The target is a cystatin domain-containing protein from Prunus, or possibly one domain of it. The site is a face of its strands and the neighbouring loops, where aromatic side chains lie among lysines and arginines.

Target sequence: MSSLKKCFPLTSLLILFVTAASATEPPVVHRPWVLLDPNDPNVINAAKFAVLEYNKNVTSSSNKLLFQKVNWCEYAYLAGDFYGLDIAAKNESLPSPPQNYIVGVWARFFRPMKLKGFRKATKGE

The starting design, a helical minibinder of 85 residues: SIEAWLFEDDDEDEEDERIISSVLKQFVKYVRKKGIKQSNKDKQDKIAKKFYKEFQKAKENGASKARLQAIANRFLQELIAVVNQ

Predicted structure:
């Protein structure tokens, strides 16, 4: 009965497809929040605005960031469009890889976008 | 959560912008507490257009802080009424 070899290799390969990077996972959202497509043009525009606005406030050009991508976006219509974003951005003055940031952008009823917050993401964000 | 940023004051607010920001913050607190889904966006936008036009006109005519606050408070009540429909 030497032909009864275990099929563990096939089941092990299937398990490998379940592992995902958890550092940038979207939050669980509830009303009025919804998740938006990270590649939606309006989401990208809000993310780019956030980085440009952040850069206006840094004291040294060596601390400026270059926008890379949106990892996730939560959105609510709360007295206008409010975007909560996890974005990747790179300090081009450093050899380090892009880092993740949590940012908030609010476009109150017909008003220009305003940066409400910009911070480094913490573990699990 | 990022929601806390909705309730933080803006450091650069003029007096009239502070009145508007306060009313919008109160509205956001109301919506969050009630768990209201924002399906009536168009009605809110119409109310907001009317408010900003009225508020700006009053400002240009030299309206008092009290008058501007009254306009903003009416705006808040109209927004609350719409989201409860």
């Amino acid at each position: 009965m030497s032909s009864l070899k275990k099929c563990f290799p096939l089941t092990s390969l299937l398990i490998l497809f379940v592992t995902a990077a958890s550092a940038t996972e979207p939050p669980v959202v509830h009303r009025p929040w919804v998740l938006l497509d990270p590649n939606d043009p309006n989401v990208i525009n809000a993310a780019k605005f956030a980085v440009l606005e952040y850069n206006k406030n840094v004291t040294s050009s060596s601390n400026k960031l270059l926008f890379q991508k949106v990892n996730w976006c939560e959105y609510a219509y709360l007295a206008g469009d409010f975007y909560g974003l996890d974005i990747a951005a790179k300090n081009e003055s450093l050899p380090s890889p892009p880092q993740n940031y949590i940012v908030g952008v609010w476009a109150r009823f017909f008003r220009p976008m305003k940066l409400k917050g910009f911070r480094k993401a913490t573990k699990g964000e | 959560s990022i929601e806390a940023w909705l309730f933080e004051d803006d450091d650069e607010d003029e007096e009239d912008e502070r009145i508007i920001s306060s009313v919008l913050k109160q509205f956001v607190k109301y919506v969050r507490k009630k768990g209201i889904k924002q399906s009536n966006k168009d009605k809110q936008d119409k109310i907001a257009k009317k408010f900003y036009k009225e508020f700006q006109k009053a400002k240009e005519n030299g309206a008092s802080k009290a008058r501007l606050q009254a306009i903003a408070n009416r705006f808040l009540q109209e927004l609350i009424a719409v989201v409860n429909q």

Every structure and binding outcome here is a computer prediction, not a measurement. Each mutant is made from the best design so far, the baseline, and compared with it. Edited residues always belong to the binder.

Q: Ile20, in helix 2, only grazes target Arg108. What happens to predicted binding if we change isoleucine 20 to glycine?

A: It gets much weaker, and no reliable bound pose emerges. So faint a contact hardly explains this. Glycine favors helices poorly and leaves a gap, so the binder's own fold may suffer.

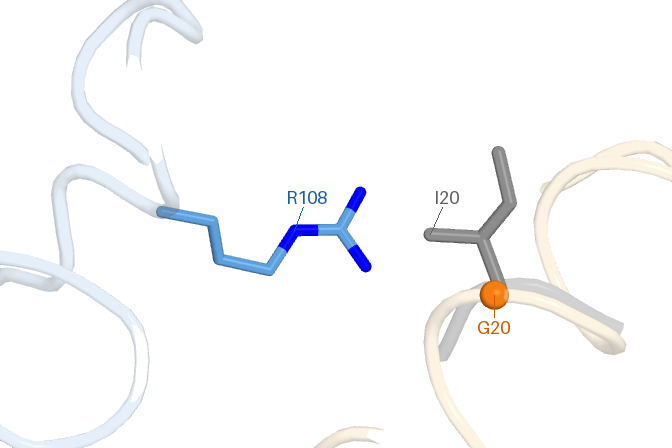
Isoleucine 20 to glycine on the baseline's pose near target Arg108, with the old side chain gray, the new one orange and target residues blue. Each close-up shows one of several predicted models, with close polar atoms joined by dashes; the text goes by what most predictions agree on, which may be fewer bonds.

Q: Phe27, also in helix 2, rests against target Ala79. How would you characterise the impact of phenylalanine 27 to alanine on the modelled bound state?

A: It is greatly destabilised, with no convincing placement of the binder. The large ring probably fills space between the helices and the target that a methyl group cannot.

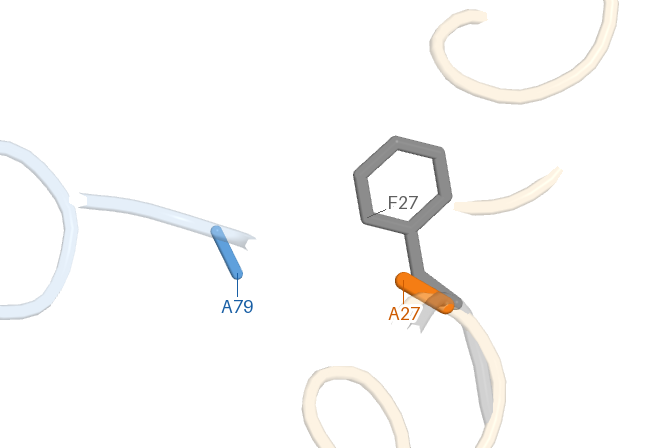
Phenylalanine 27 to alanine on the baseline's pose, beside target Ala79.

Q: Trp5, in helix 1, lies across target Ile102, Val103, Gly104, Lys116, Gly117 and Arg119. If the binder carried tryptophan 5 to aspartate, would predicted binding get stronger?

A: No, it would weaken sharply, and the pose becomes uncertain. Target glycines leave room for a flat ring to lie against the strands. A small, charged group presumably cannot cover that surface, even with positive charges nearby.

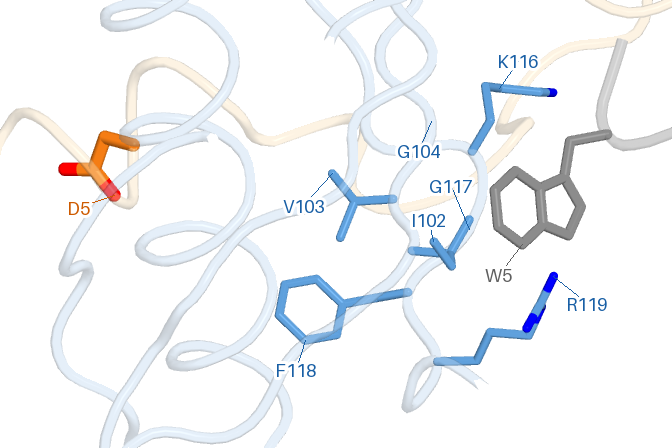
Tryptophan 5 to aspartate on the baseline's pose, by target Ile102 to Gly104 and Lys116 to Arg119.

Q: Val28, in helix 2, touches target Leu78 and Trp106. How does valine 28 to alanine alter the computed interaction?

A: The interaction is enhanced, and this mutant becomes the baseline. Ala28 keeps both partners. Binder Leu6 now reaches target Leu78, while binder Phe27 touches target Phe109 and binder Tyr52 hydrogen bonds to its backbone, though Trp5 loses target Arg119. The smaller, more helix-friendly residue may let the binder settle closer.

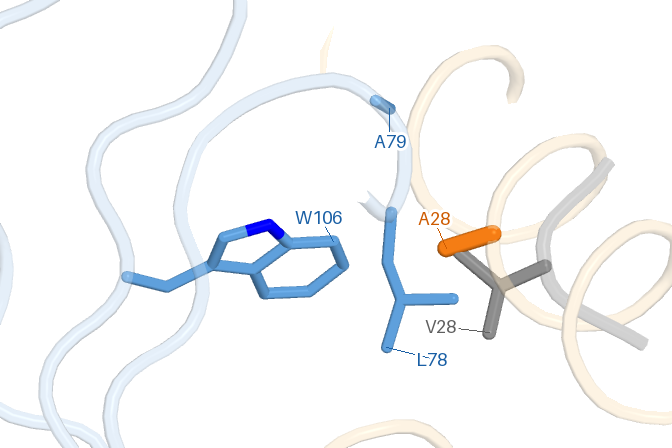
Valine 28 to alanine, with target Leu78, Ala79 and Trp106.

Q: Ile2, in helix 1, contacts target Trp33, Glu74, Phe82 and Gly84. Trp5 covers its strand patch, Phe27 meets target Ala79 and Phe109, and Arg32 brushes target Pro32 and Leu78. Would the binder be expected to bind better or worse after isoleucine 2 to methionine, tryptophan 5 to lysine, phenylalanine 27 to tryptophan and arginine 32 to methionine?

A: Worse, apparently. Met2 moves to target Arg119, Lys5 finds no lasting partner, and binder Glu3 lets go of target Trp33. Trp27 keeps the old partners and Met32 leans on target Leu78. Helix 1 seems to lose its seat, but no single edit can be blamed.

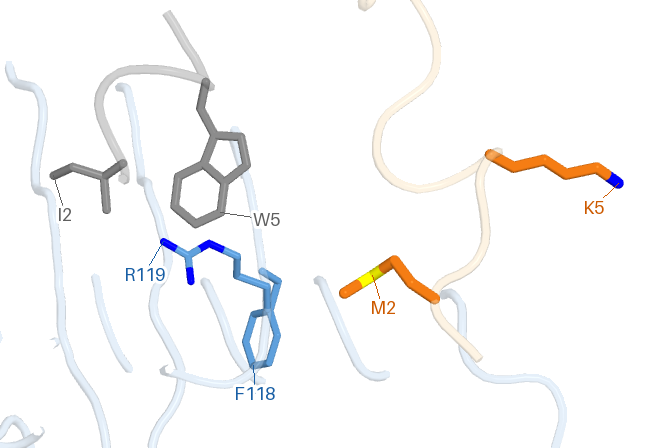
Isoleucine 2 to methionine and tryptophan 5 to lysine near target Phe118 and Arg119, with the old binder laid onto the new pose.

Q: Ile2 still sits among target Trp33, Glu74, Phe82 and Gly84. What happens to predicted binding with isoleucine 2 to tryptophan?

A: Binding gets weaker. Yet Trp2 keeps those partners, adds target Ile102 and hydrogen bonds to target Glu74, and binder Trp5 regains target Arg119. The contacts do not explain the loss.

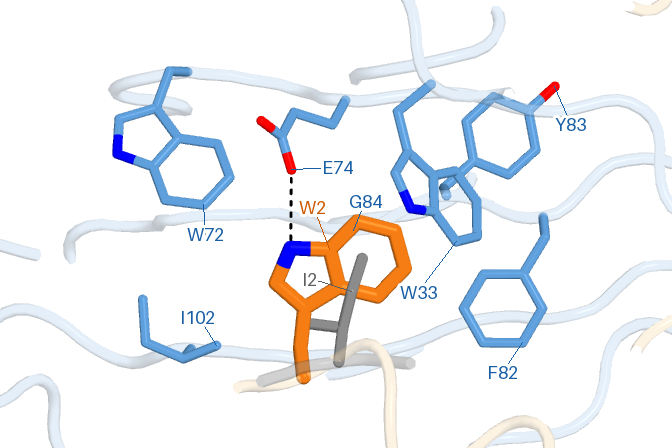
Isoleucine 2 to tryptophan, among target Trp33, Trp72, Glu74, Phe82 and Ile102.

Q: Glu17, in helix 2, forms a salt bridge with target Arg111. What does glutamate 17 to aspartate do to the modelled bound state?

A: It is destabilised. Asp17 hardly reaches the arginine. The charge is the same, but the side chain is one carbon shorter, so reach is probably what matters.

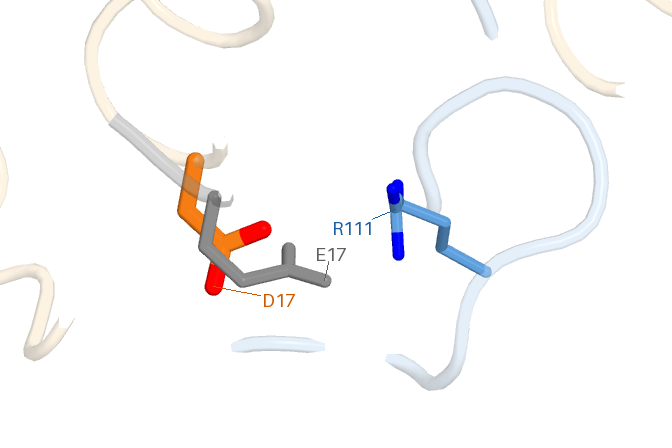
Glutamate 17 to aspartate, facing target Arg111.

Q: Lys37, in the loop after helix 2, has no lasting target contact in this baseline. With lysine 37 to arginine, would predicted binding get stronger?

A: Yes, it would, and the edit is carried forward. Arg37 lies against target Arg31. Arginines can stack their flat ends, but like charges also repel, so the reason remains uncertain.

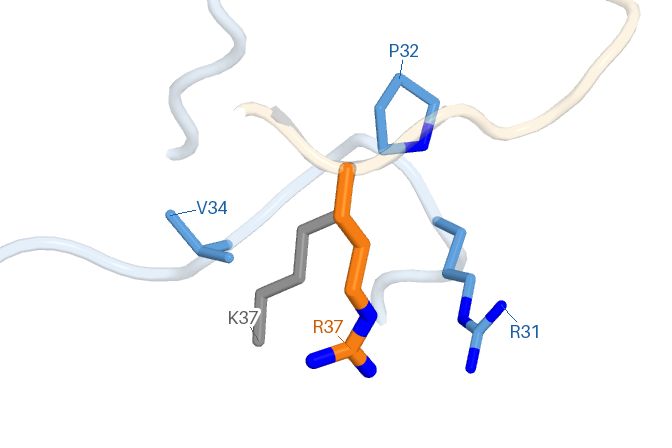
Lysine 37 to arginine, near target Arg31, Pro32 and Val34.

Q: Arg32, in helix 2, only skims target Pro32 and Leu78. How does arginine 32 to leucine alter the computed interaction?

A: It is enhanced, giving a new baseline. Leu32 nestles against target Pro32, Trp33 and Leu78, although binder Ile2 loses target Gly84. This nonpolar patch probably suits a compact hydrocarbon better than a long, charged side chain.

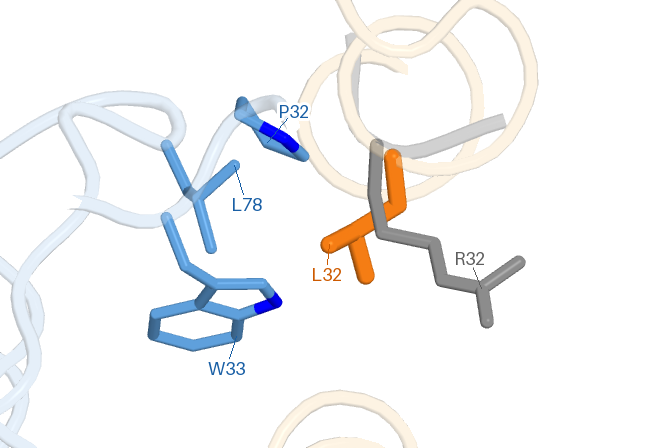
Arginine 32 to leucine, with target Pro32, Trp33 and Leu78.

Q: Trp5 lies on the strands and Glu17 pairs with target Arg111. In helix 3, Lys41 touches target Tyr77, and Ala48 touches target Phe109 and Phe110. Is predicted binding better or worse after tryptophan 5 to glutamate, glutamate 17 to glycine, lysine 41 to leucine and alanine 48 to lysine?

A: Far worse, with no trustworthy pose. Losing Trp5 may be enough, judging by the aspartate mutant, but the salt bridge goes too and these effects cannot be separated.

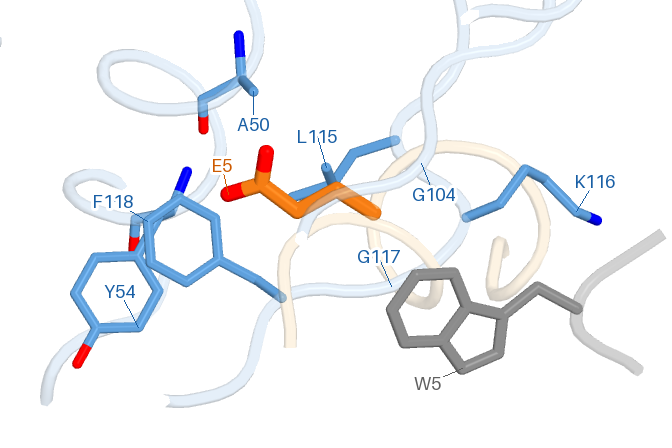
Tryptophan 5 to glutamate on the baseline's pose, near target Gly104, Lys116, Gly117 and Phe118.

Q: Ile2 touches target Trp33, Glu74 and Phe82, and Leu6 touches target Leu78, Phe82 and Trp106. In helix 3, Asp45 hydrogen bonds to target Tyr77 and meets target Phe110, while Lys46 has no steady partner. What happens to predicted binding with isoleucine 2 to tryptophan, leucine 6 to isoleucine, aspartate 45 to asparagine and lysine 46 to arginine?

A: It improves, and all four edits enter the baseline. Trp2 adds target Trp72, Gly84 and Ile102 and a hydrogen bond to target Glu74. Ile6 adds target Trp33, Asn45 keeps the aspartate's contacts, and Arg46 stays free. Binder Lys41 gains a hydrogen bond to target Tyr75, while binder Glu3 and Ser21 lose theirs to the target.

Trp2 alone was unfavorable in an earlier baseline, so its value may depend on its neighbours. The credit belongs to the group.

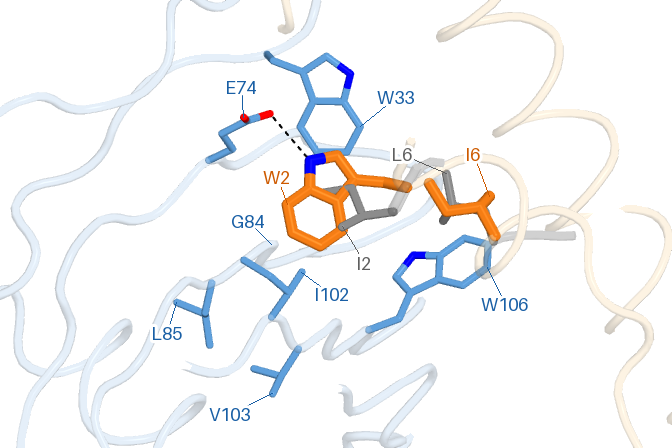
Isoleucine 2 to tryptophan and leucine 6 to isoleucine, with target Trp33, Glu74, Gly84, Ile102 and Trp106.

Q: Lys29, in helix 2, holds no steady contact with the target. What is the impact of lysine 29 to arginine on the modelled bound state?

A: It is essentially unaltered, so the baseline stands. Arg29 finds no partner either, and binder Ile6 slips off target Leu78. Keeping the charge away from the interface probably changes little.

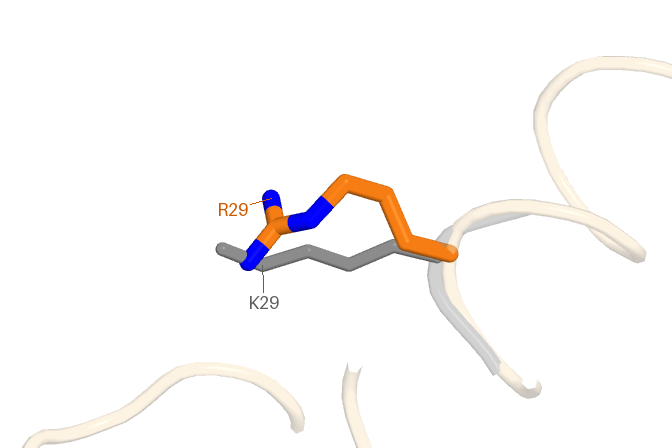
Lysine 29 to arginine, with no target residue near enough to draw.

Q: Ala48 sits against target Phe109 and Phe110. Would alanine 48 to glutamine make predicted binding stronger?

A: No, it would weaken instead. Gln48 reaches target Ala79 and keeps Phe109 but loses Phe110. Binder Leu24 and Gln44 also come off target Phe109, and Ala28 off target Leu78. A longer, polar side chain seems to crowd a snug spot.

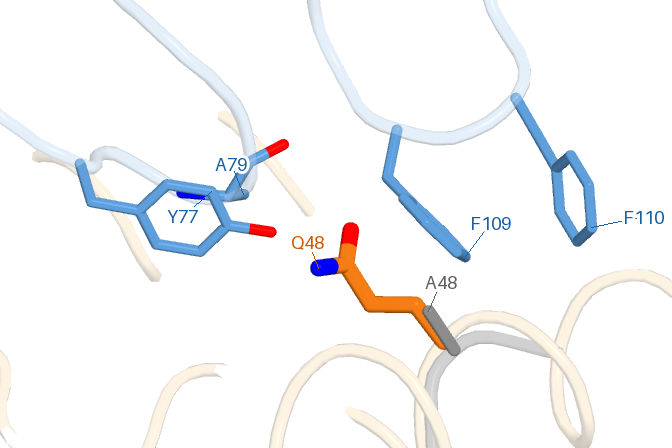
Alanine 48 to glutamine, among target Tyr77, Ala79, Phe109 and Phe110.

Q: Gln44, in helix 3, touches target Tyr77 and Phe109. How does glutamine 44 to leucine alter the computed interaction?

A: The interaction is diminished. Leu44 retains only target Tyr77, and binder Asn45 loses target Phe110, despite some new contacts elsewhere. Glutamine's shape may fit these rings better, so added hydrophobicity is no guarantee.

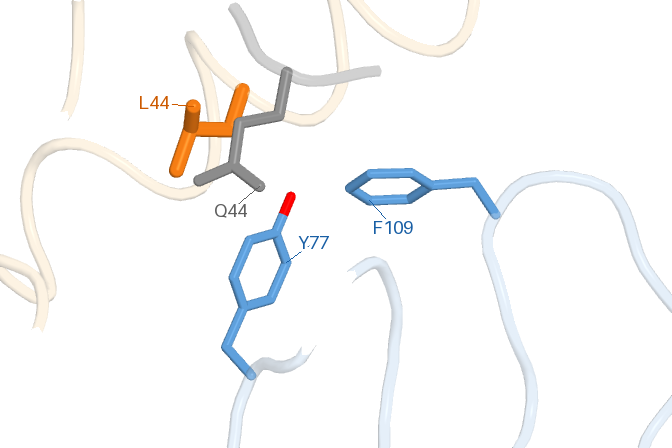
Glutamine 44 to leucine, beside target Tyr77 and Phe109.

Q: Leu24, in helix 2, contacts target Ala79, Arg108 and Phe109. Should the binder bind better or worse after leucine 24 to glutamine?

A: Neither, the prediction is similar, and Leu24 stays. Gln24 keeps the first two partners and trades packing on target Phe109 for a hydrogen bond to its backbone. Polar gains plausibly offset the lost packing.

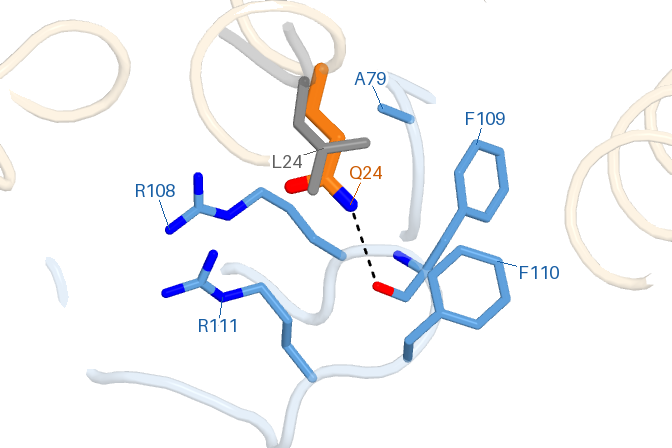
Leucine 24 to glutamine, with target Ala79, Arg108 and Phe109.

Q: Lys49, in helix 3, leans on target Phe110. What happens to predicted binding if we go with lysine 49 to methionine?

A: Nothing really, and the edit is not kept. Met49 touches the same ring, which suggests that the carbon chain makes this contact and the charge matters little.

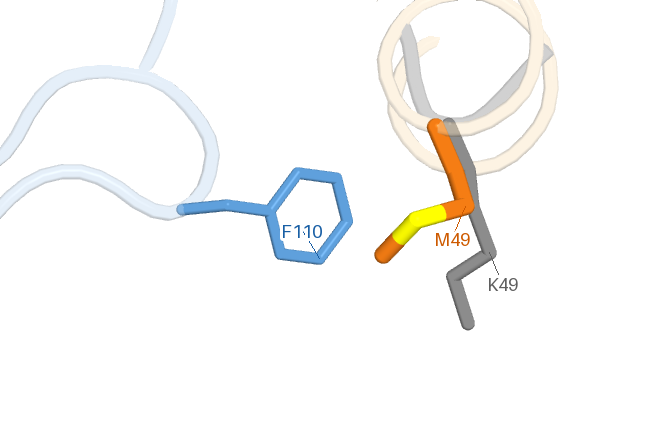
Lysine 49 to methionine, against target Phe110.

Q: Glu8, in the loop after helix 1, just brushes target Lys116. How does glutamate 8 to alanine affect the modelled bound state?

A: It is about the same, and Glu8 remains. Ala8 brushes the lysine just as lightly. An opposite charge nearby seems to add little without a real salt bridge.

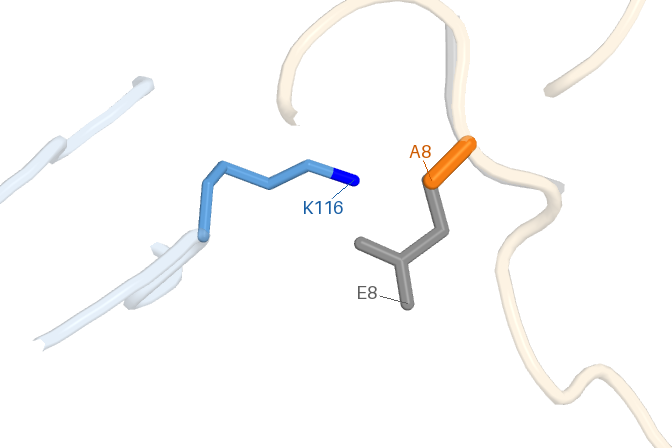
Glutamate 8 to alanine, near target Lys116.

Q: Gly35, in a loop, grazes target Arg31 and Pro32. Lys41, Gln44 and Asn45 all meet target Tyr77, and also reach target Tyr75, Phe109 and Phe110 respectively. Would predicted binding get stronger with glycine 35 to isoleucine, lysine 41 to tyrosine, glutamine 44 to isoleucine and asparagine 45 to glycine?

A: No, it would weaken greatly. Ile35 touches target Arg31, Tyr41 stays on target Tyr77, and Ile44 keeps both its rings. However, the hydrogen bonds from binder positions 41, 45 and 52 disappear, and Gly45 and Lys49 lose target Phe110. Helix 3 probably loses its grip, though no edit is isolated.

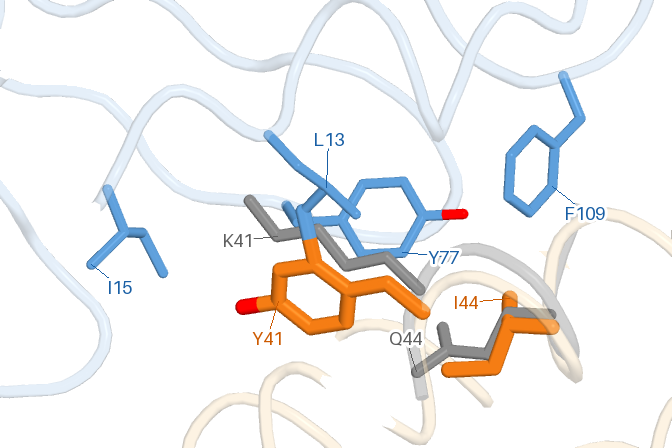
Lysine 41 to tyrosine and glutamine 44 to isoleucine near target Tyr77 and Phe109, with the old binder laid onto the new pose.

The best design is therefore the baseline carrying Trp2, Ile6, Ala28, Leu32, Arg37, Asn45 and Arg46. It is predicted to bind far better than the start, with a confidently modelled interface.

Its sequence: SWEAWIFEDDDEDEEDERIISSVLKQFAKYVLKKGIRQSNKDKQNRIAKKFYKEFQKAKENGASKARLQAIANRFLQELIAVVNQ

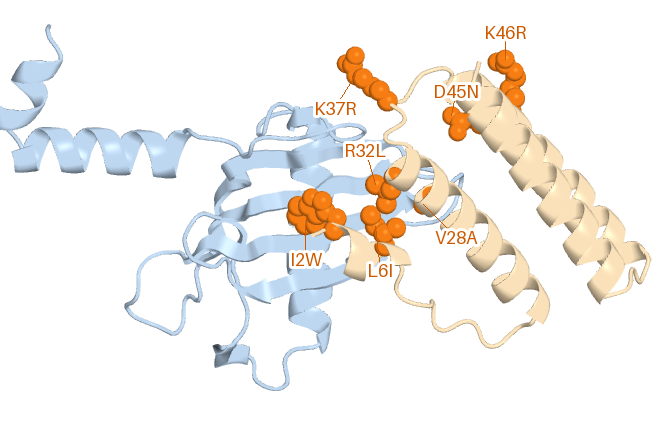
The whole final complex, with the target pale blue, the binder pale orange and side chains that differ from the start as orange spheres.

What, then, does this target want? In helix 1, the predictions favor tryptophan at position 5, over target Gly104 and Gly117, and hydrophobic residues at 2 and 6 around target Trp33 and Phe82, with Trp2 supported only in combination. In helix 2 they favor a large ring at 27, alanine at 28 and leucine at 32, covering target Leu78, Ala79 and their neighbours, along with keeping Ile20. Arginine is favored at 37, for unclear reasons.

Acidic residues meet the target's basic ones: binder Glu17 has the reach for target Arg111, and binder Asp10, never edited, pairs with target Arg108, Lys114 and Lys116. Around target Tyr77, Phe109 and Phe110, the predictions favor alanine at 48, glutamine at 44 and preserving the hydrogen bonds from 41, 45 and 52. Binder positions 8, 24, 29 and 49 tolerate the edits tried. The predictions argue against charge at 5, a shorter side chain at 17, glycine at 20, shrinking 27 and adding bulk at 48.